# Matching an antibody to a greasy, charged patch on a CENP-V/GFA domain protein

## The chemical problem

The target was a CENP-V/GFA domain-containing protein from Sordariomyceta. No binding was measured here: the structures and the outcomes alike are computed.

Target sequence: MSQTVRHGSCLCESIQFTVKGEPEKVLLCYCRDCSKNAGGPYQISAKFHATTVKIAKGEDLLRQFTIAKTNSGFEKHKIFCKACGCTLWTIPMSHAGEKYIVRTSLLDGGSVMRVL

The site mixes two kinds of chemistry. Leu62, Ile79, Trp89, Ile91 and Tyr100 offer a largely nonpolar surface, which favors side chains that can shed water and pack closely. Around it lie charged groups: Lys20 and Lys54 are basic, as is Arg63, while Glu59 and Glu98 are acidic. A binder must fill the first region and answer the second with opposite charge.

The binder was an antibody Fv, with chains VH and VL, each numbered sequentially from its first residue.

Starting design: VH: QVQLQQSDAELVKPGASVKISCKASGYTSTDYLMHWAKQKPEQGLEWIGYIDLDDGDTKYNEKFKGKATLTADKSSSTAYMQLNSLTSEDSAVYFCKRFSLAHWGQGTTLTVSS VL: DIQMTQSPASLSVSVGETVTITCRASENRVWVMAWYQQKQGKSPQLLVYAASHLADGVPSRFSGSGSGTQYSLKINSLQSEDFGSYYCQHEHNYRLTFGGGTRLEIK

Backbone model:
């Protein structure tokens, strides 16, 4: 049986993507960077293996902002939509680019992940 | 141990087609993309495309659309690359490479000669 | 498409010298940057991933640096086994692009 597929999109819906299967973990982070990025007191993200996250529409709208100064000594790439500014996921280089930290608010049913 | 075993070298005539295989072992092949790359003698590496062995999803370098067709047999953990309408420009070593950074097949040499 | 410009294309140096190879991406869209060493007739072998992290078993005389559009591989105190070809590779949304390569030859 194939794994469950969830759909997600940026704020303007010009970028549409899918995630396959369950995340390795769901993270809740109150650090300053996550608070700034979320526009609230915390950020909720789900950790997926890279190849399970695929762009269905709007690949040309992908842009990045690189956070070079991290506690791990590895940079992180914040992947966002150039049209609406919406952050899709972060790629931490501490995992050699093999993990995507996807914002759960962008996923259809993402709030259910947080409860579980 | 992760191993990517490619099919043997091929000697073919112009205009023919060839199908190169890459058999994966030592890991769950449906969990990773399989990339293909071309390397001509004295030249660098070129990315051809990838296939997802789980669902057959493919993505190609535009340069190789129409030249290369990527397929997979999920049950045998084997990826295939078919090259069509061969010319001498297609003579090269072709590598499969798992999405992870370290794992490459041994290469398959293709010689297109009359 | 993102282009990678790797330089120099070839370099003739002596054992014990220090070598720097550079890669420049045409746009700041590099998700993963890696460096490979390739001996004649062999598959590429990973040296550096995440721009600056050494792969397991790689000697400390190798180092990678850079971010954004500019990246470098440095080899300190070059050894006889270091001669061969070197390639940078970037990845963006599962698309790979290789640099043109650098042939490192003994002087």
């Amino acid at each position: 049986m194939s794994q469950t597929v969830r759909h997600g999109s940026c704020l303007c819906e010009s970028i549409q993507f899918t995630v396959k299967g369950e995340p390795e973990k769901v993270l809740l982070c109150y650090c300053r960077d996550c608070s700034k990025n979320a526009g609230g007191p915390y950020q909720i993200s789900a950790k997926f293996h890279a190849t399970t996250v695929k762009i269905a529409k709007g690949e040309d709208l992908l842009r990045q902002f690189t956070i070079a100064k991290t506690n791990s000594g590895f940079e992180k790439h914040k992947i966002f939509c150039k049209a609406c500014g919406c952050t899709l996921w972060t790629i931490p280089m501490s995992h050699a680019g093999e993990k995507y930290i996807v914002r759960t608010s962008l996923l259809d049913g993402g709030s259910v992940m947080r409860v579980l | 141990q992760v191993q990517l075993q490619q099919s043997d070298a091929e000697l073919v005539k112009p205009g023919a087609s060839v199908k190169i295989s890459c058999k994966a072992s030592g890991y769950t092949s449906t969990d990773y993309l399989m990339h293909w790359a071309k390397q001509k003698p004295e030249q660098g590496l070129e990315w051809i495309g990838y296939i997802d062995l789980d669902d057959g999803d493919t993505k190609y370098n535009e340069k190789f659309k129409g030249k290369a067709t990527l397929t997979a047999d999920k049950s045998s953990s084997t990826a295939y690359m078919q090259l069509n309408s061969l010319t001498s420009e297609d003579s090269a070593v072709y590598f499969c490479k798992r999405f992870s950074l370290a794992h490459w097949g041994q290469g398959t040499t293709l010689t297109v000669s009359s | 498409d993102i282009q990678m410009t790797q330089s120099p294309a070839s370099l003739s140096v002596s054992v014990g010298e220090t070598v720097t190879i550079t890669c420049r991406a045409s746009e700041n869209r590099v998700w993963v940057m890696a460096w490979y060493q390739q001996k004649q007739g062999k598959s590429p072998q990973l040296l550096v991933y995440a721009a600056s992290h050494l792969a397991d078993g790689v000697p400390s005389r190798f180092s990678g640096s850079g971010s954004g559009t500019q990246y470098s591989l440095k080899i300190n105190s070059l050894q006889s086994e270091d001669f061969g070809s070197y390639y940078c590779q970037h990845e963006h949304n599962y698309r790979l692009t290789f640099g043109g390569g650098t042939r490192l030859e003994i002087k």

In the starting model, VL Trp31 occupied the nonpolar region. VH Asp52, Asp54, Asp55 and Asp57 faced the two lysines, and VH Lys59 and VL Arg95 paired with Glu59. Each trial below made one replacement in the best design so far, called the reference.

## CDR-L3 at Glu59 and Leu62

Trial 1 made the replacement VL His92Phe in CDR-L3. It was predicted to boost binding, and the new design became the reference. In the model, His92 had packed against target Leu62; Phe92 kept that contact and added Glu59. VL Asn93 lost its own packing on Leu62. A likely reason for the gain is that phenylalanine is larger and less polar than histidine, which suits a leucine neighbor.

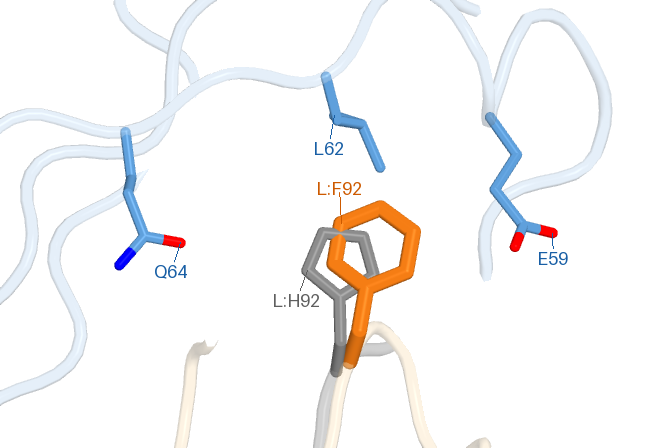
Close-up of VL His92Phe with the old side chain in gray, the new one in orange and target residues Glu59, Leu62 and Gln64 in blue. Each close-up shows one of several predicted models, with close polar atoms joined by dashes; a bond that most other predictions lack is treated as absent in the text.

Trial 2 returned to that position with VL Phe92Gly. Computed binding went down by a large margin, and the reference stayed. Glycine has no side chain, and the contacts with Glu59 and Leu62 vanished. New contacts formed far from the edit, among them a salt bridge from VH Arg98 to target Glu98, but they did not make up the predicted loss. The emptied space probably mattered most.

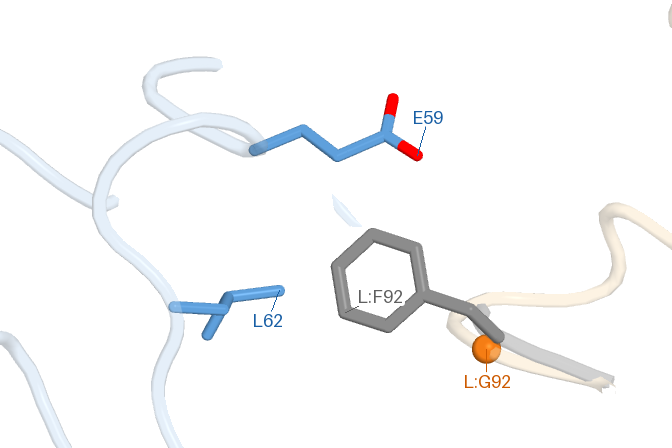
Close-up of VL Phe92Gly with target residues Glu59 and Leu62.

## CDR-L1 and CDR-H1 around the center

In trial 3 the replacement was VL Val32Thr, in CDR-L1. Predicted binding was about the same, so the reference was kept. Val32 had only grazed target Met93 and Gly97, and Thr32 touched Ala96 and Gly97 just as lightly. With so little contact on either side of the change, swapping a methyl group for a hydroxyl probably had little to act on.

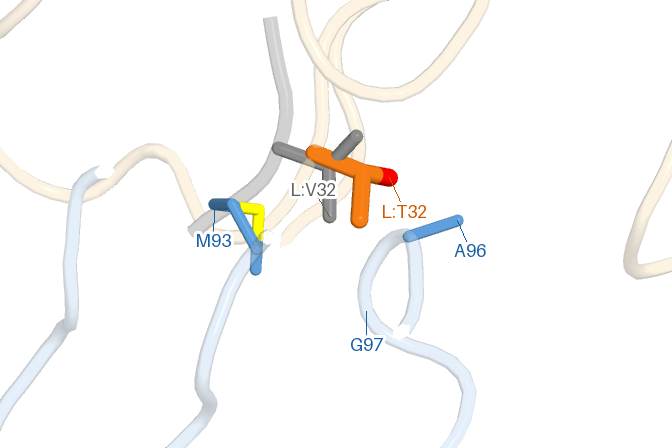
Close-up of VL Val32Thr with target residues Met93, Ala96 and Gly97.

Trial 4 moved to CDR-H1 with VH Tyr32Pro. The modelled interface deteriorated, and the reference was unchanged. Tyr32 had packed against target His49, whereas Pro32 lay against Thr51 instead. Contacts made by other residues shifted too: VH Phe99 and VH Ser100 both let go of Glu98. The loss of a large aromatic side chain beside His49 may explain the result, though these wider shifts cannot be separated from it.

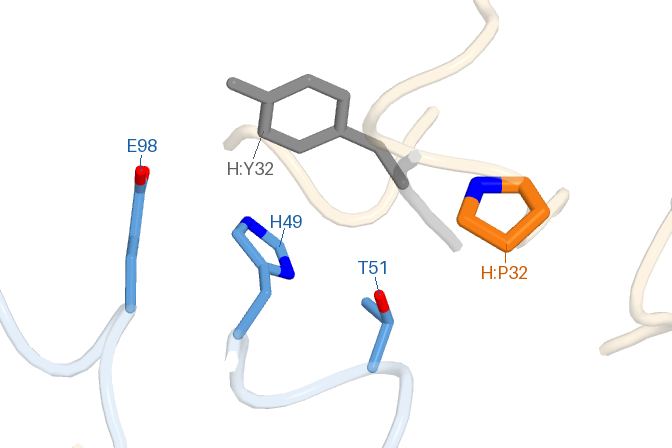
Close-up of VH Tyr32Pro with target residues His49, Thr51 and Glu98.

Trial 5 tested VL Arg29Leu in CDR-L1. By the model, the design was about as likely to bind as the reference, which therefore stood. Arg29 had hydrogen-bonded to the backbone of target Glu59 and packed against Arg63, despite the like charge there. Leu29 gave up the hydrogen bond and the charge but still packed against Arg63. That retained packing may have offset what was lost.

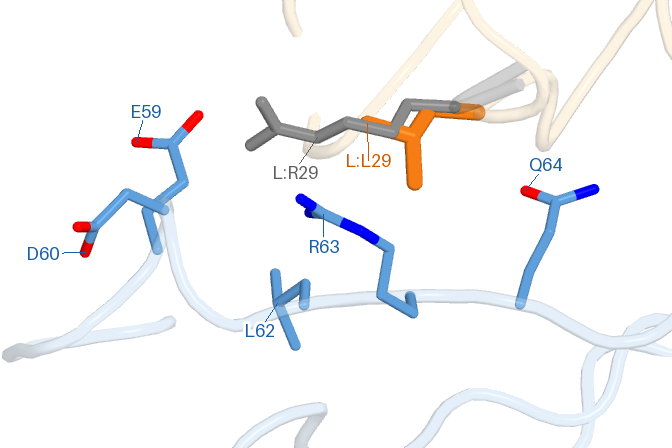
Close-up of VL Arg29Leu with target residues Glu59, Asp60, Leu62, Arg63 and Gln64.

## CDR-H2 at Lys54 and CDR-H1 at Thr51

The replacement in trial 6 was VH Asp57Asn, in CDR-H2. Predicted binding was weaker, and the reference remained in place. Asp57 had formed a salt bridge with target Lys54; Asn57 is nearly the same size and still reached the lysine, but only through a hydrogen bond. Since little but the charge had changed, the missing negative charge is the likely cause.

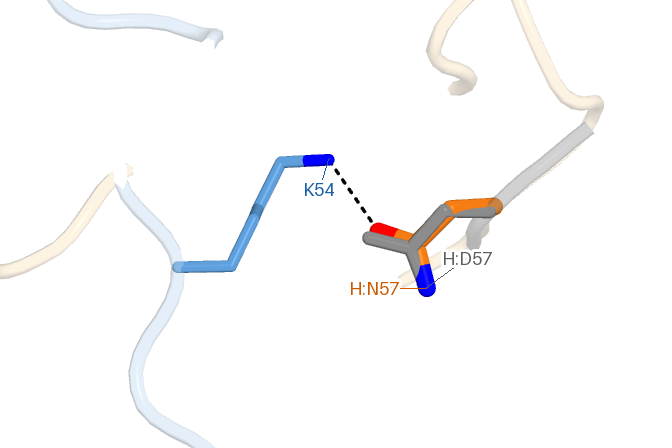
Close-up of VH Asp57Asn with target residue Lys54.

Trial 7 made the replacement VH Leu33Pro in CDR-H1. It was predicted to diminish binding, so the reference did not change. Leu33 had packed against target Thr51, and Pro33 made no lasting contact with the target. Nearby, VH Asp55 exchanged its salt bridge with Lys20 for one with Lys54, and VH Phe99 lost its packing on Glu98. The smaller proline probably left the surface at Thr51 poorly covered.

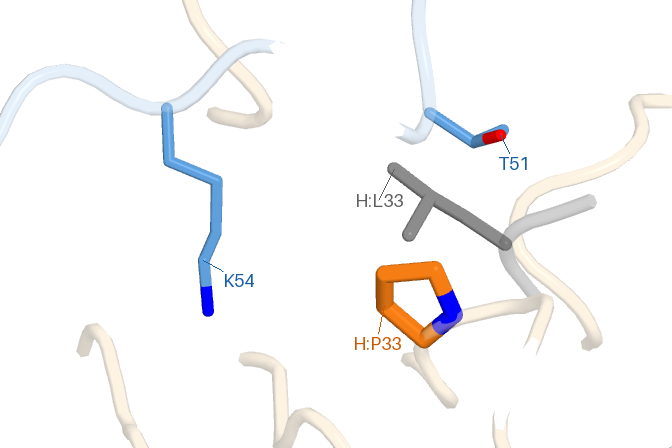
Close-up of VH Leu33Pro with target residues Thr51 and Lys54.

## CDR-L1 at Gln64 and CDR-H3 at Thr51

Trial 8 introduced VL Asn28Asp in CDR-L1. Computed binding held level, and the reference was retained. Both Asn28 and Asp28 met target Gln64 only in passing. Elsewhere, VH Asp52 gained a salt bridge with Lys20 while VL Trp31 lost its packing on Trp89. A new negative charge probably counted for little where it had no close partner.

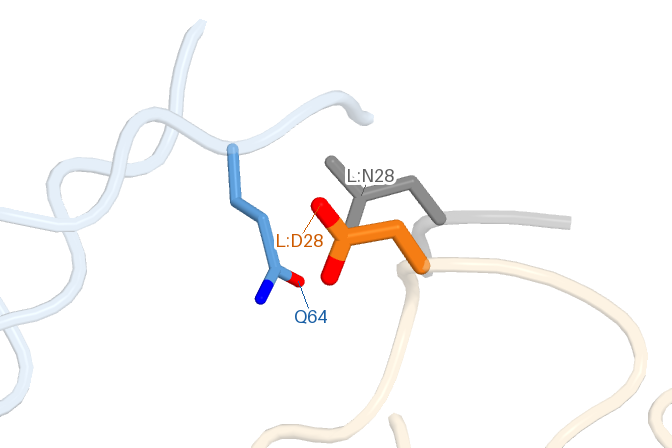
Close-up of VL Asn28Asp with target residue Gln64.

For trial 9 the replacement was VH Phe99Leu, in CDR-H3. The design was less likely to bind, by the model, and the reference stayed. Phe99 had packed against target Ala50, Thr51 and Glu98, and Leu99 held none of these contacts. Leucine is also nonpolar, so the shortfall is more likely one of size and shape than of polarity.

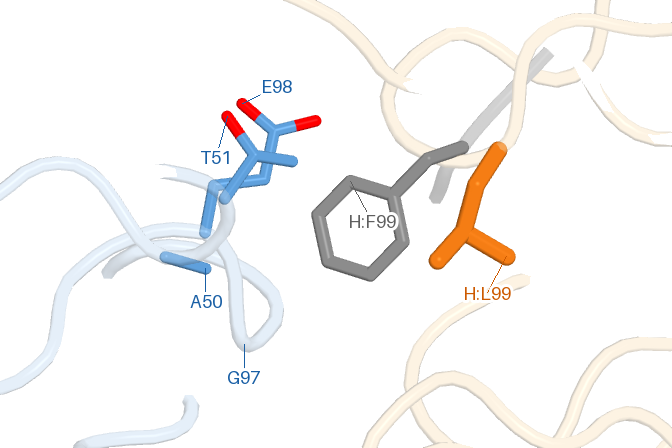
Close-up of VH Phe99Leu with target residues Ala50, Thr51, Gly97 and Glu98.

Trial 10 revisited CDR-L1 with VL Arg29Asn. The modelled interface deteriorated, and the reference was kept. Arg29 had bonded to the backbone of target Glu59 and packed against Arg63. Asn29 instead hydrogen-bonded to the backbone of Leu62 and Gln64, but no longer packed against Arg63. Leu29, which kept that packing, had matched the reference, so the lost packing is a reasonable suspect. VL Trp31 also lost its hydrogen bond to Gln64, which may have contributed.

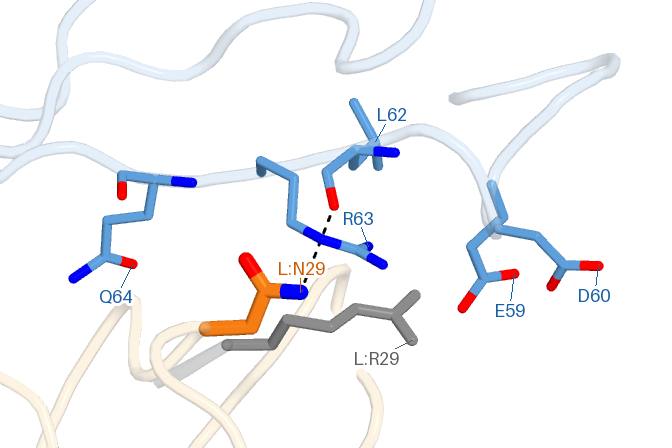
Close-up of VL Arg29Asn with target residues Glu59, Asp60, Leu62, Arg63 and Gln64.

## CDR-L2 at Phe74 and CDR-L3 at Ala50

Trial 11 placed VL His53Ile in CDR-L2. Predicted binding was far weaker, and the reference held. His53 had packed against target Phe74, and so did Ile53, with no other listed change. The contacts therefore do not explain so large a drop. Isoleucine lacks the aromatic ring and polarity of histidine, which may matter here, but that is a guess.

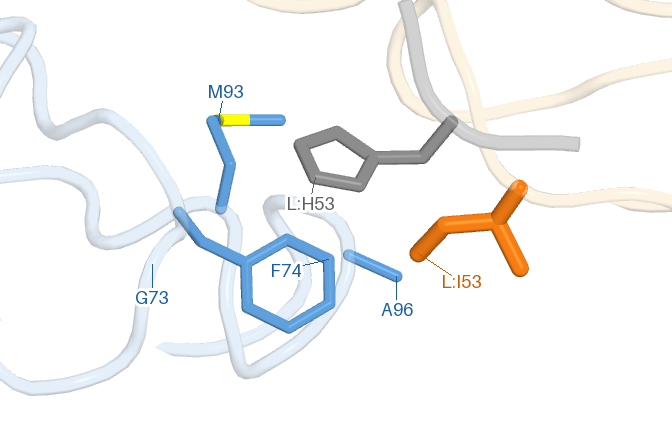
Close-up of VL His53Ile with target residues Gly73, Phe74, Met93 and Ala96.

In trial 12, VL Tyr94Phe changed CDR-L3. Predicted binding was stronger, and this design became the reference, now carrying both Phe92 and Phe94. Tyr94 had hydrogen-bonded to the backbone of target Ala50 and Val53 while packing against Ala50, Lys54 and Tyr100. Phe94 lost the hydrogen bonds, kept all the packing and added Thr51. The less polar ring probably suits this packed position better, enough to outweigh the lost bonds.

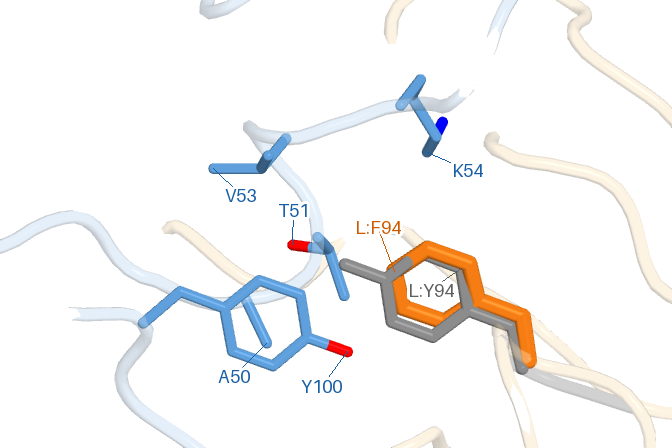
Close-up of VL Tyr94Phe with target residues Ala50, Thr51, Val53, Lys54 and Tyr100.

Trial 13 tried VL His53Met in CDR-L2. It was predicted to diminish binding, and the reference remained. Like histidine and isoleucine before it, Met53 packed against target Phe74. Once more the contacts do not account for the outcome, although methionine, like isoleucine, is neither aromatic nor able to offer histidine's polar ring.

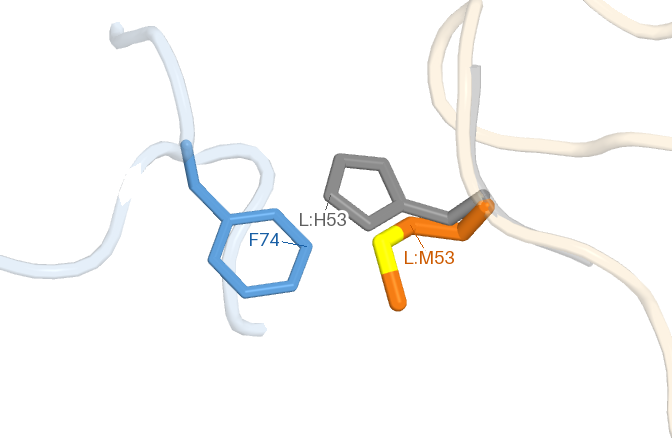
Close-up of VL His53Met with target residue Phe74.

Trial 14 made the replacement VL Phe94Asp in CDR-L3. Computed binding fell sharply, and the reference was unchanged. Phe94 had packed against target Ala50, Thr51, Lys54 and Tyr100; Asp94 only brushed Val53. VH Leu33 and VH Phe99 also lost their packing on Thr51. A small, charged side chain is probably a poor substitute for an aromatic ring in this packed spot, even with a lysine close by.

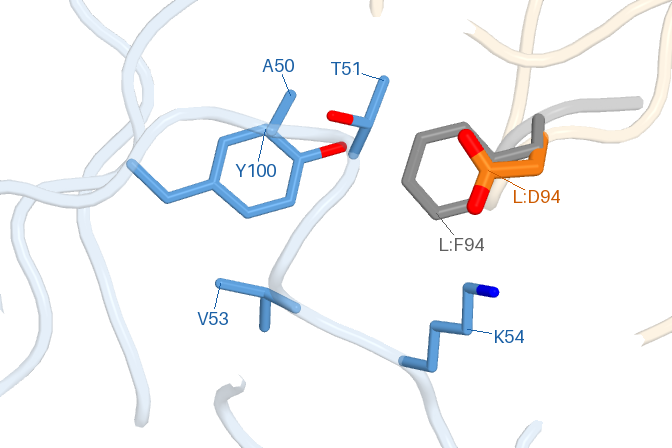
Close-up of VL Phe94Asp with target residues Ala50, Thr51, Val53, Lys54 and Tyr100.

## Thr51, Leu62 and Lys54 revisited

Trial 15 replaced a CDR-H1 residue, VH Leu33Tyr. The design was less likely to bind, by the model, so the reference stood. Tyr33 packed against target Thr51 as Leu33 had, and added a hydrogen bond to its backbone. Yet VH Lys59 lost its salt bridge with Glu59, and VL Phe94 lost its packing on Lys54 and Tyr100. The bulkier tyrosine may have disturbed its neighbors.

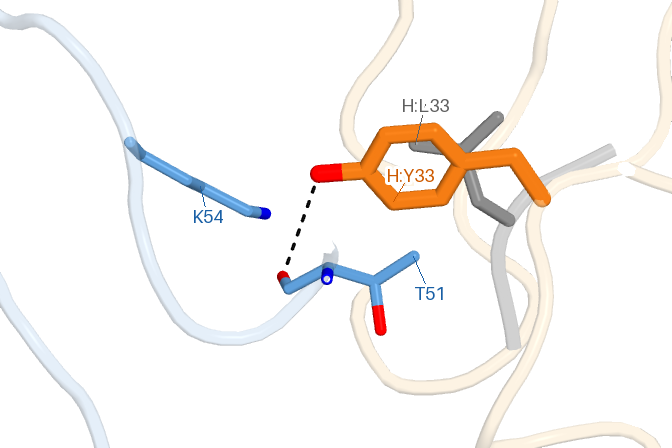
Close-up of VH Leu33Tyr with target residues Thr51 and Lys54.

With trial 16 came VH Asp31Gly, also in CDR-H1. Binding was predicted to be about the same, and the reference was kept. Asp31 had packed against target His49, while Gly31 made only slight contact with His49 and Thr51. VL Phe94 also lost its packing on Tyr100. The Asp31 side chain formed no salt bridge, so its removal probably cost little.

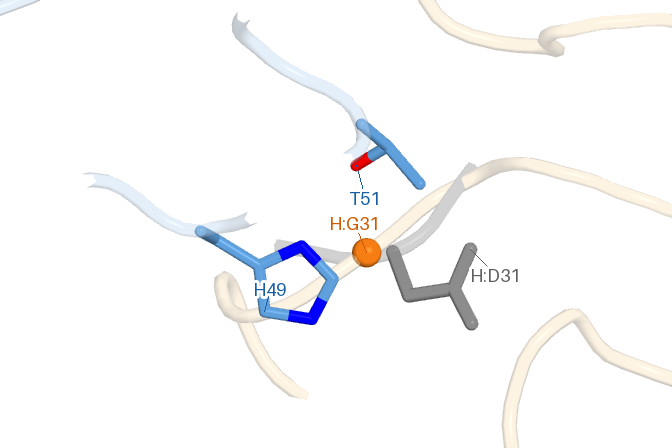
Close-up of VH Asp31Gly with target residues His49 and Thr51.

Trial 17 tested VL Phe92Leu in CDR-L3. Computed binding went down, and the reference stayed. Phe92 had packed against target Glu59 and Leu62, and Leu92 made no lasting contact with either. VL Arg29 gained a hydrogen bond to the backbone of Leu62 and packing on Arg63, without rescuing the prediction. Leucine is nonpolar but smaller and not aromatic, so it probably fills this space less well.

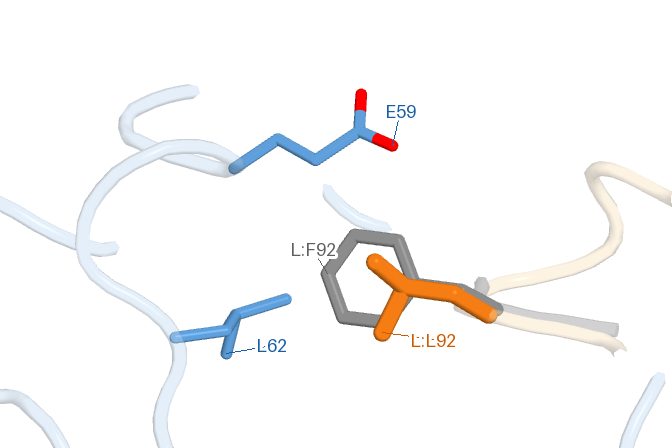
Close-up of VL Phe92Leu with target residues Glu59 and Leu62.

Trial 18 made the replacement VH Asp57Tyr in CDR-H2. Predicted binding was weaker, and the reference was not replaced. Asp57 had formed a salt bridge with target Lys54, which Tyr57 scarcely met. VH Lys59 also lost its salt bridge with Glu59, and VL Phe94 its packing on Lys54. As with Asn57, the absence of a negative charge opposite the lysine is the likeliest reason.

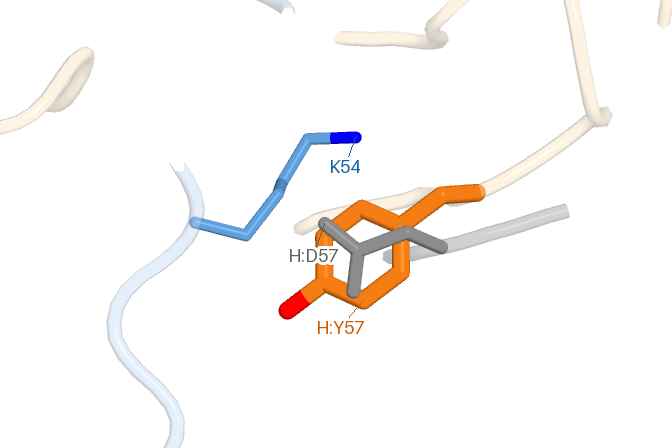
Close-up of VH Asp57Tyr with target residue Lys54.

## The best design

The best design overall was the reference from trial 12, which carried VL His92Phe + Tyr94Phe. Its predicted binding was far stronger than that of the starting design, and the model was confident of its interface.

Best design: VH: QVQLQQSDAELVKPGASVKISCKASGYTSTDYLMHWAKQKPEQGLEWIGYIDLDDGDTKYNEKFKGKATLTADKSSSTAYMQLNSLTSEDSAVYFCKRFSLAHWGQGTTLTVSS VL: DIQMTQSPASLSVSVGETVTITCRASENRVWVMAWYQQKQGKSPQLLVYAASHLADGVPSRFSGSGSGTQYSLKINSLQSEDFGSYYCQHEFNFRLTFGGGTRLEIK

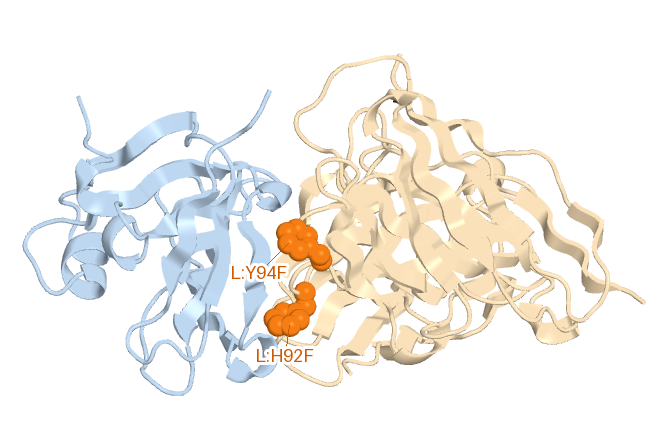
The whole final complex, with the target in pale blue, the binder in pale orange and the side chains that differ from the start as orange spheres.

## What this target wants from a binder

The predictions favor aromatic, nonpolar side chains at two CDR-L3 positions. At VL 92, beside target Glu59 and Leu62, phenylalanine did better than histidine, leucine or glycine. At VL 94, against Ala50, Thr51, Lys54 and Tyr100, phenylalanine did better than tyrosine, and aspartate did far worse. VH Phe99 seems to play a similar part at Ala50, Thr51 and Glu98, where leucine fell short.

Opposite Lys54, the predictions favor a negative charge at VH 57; neither asparagine nor tyrosine replaced it. At VH 33, beside Thr51, they favor the mid-sized, nonpolar leucine over proline or tyrosine. Tyrosine at VH 32 was preferred to proline, for reasons that remain mixed.

VL 53, at Phe74, is best left as histidine; isoleucine and methionine both lost ground, though the contacts do not show why. VL 29 accepted arginine or leucine but not asparagine, perhaps because packing on Arg63 counts there. VL 28, VL 32 and VH 31 tolerated the single replacement tried at each, so they offer freedom rather than gain.

The things to avoid are gaps or charge where CDR-L3 packs, loss of the acid facing Lys54, and the assumption that an added hydrogen bond will repay disturbed packing.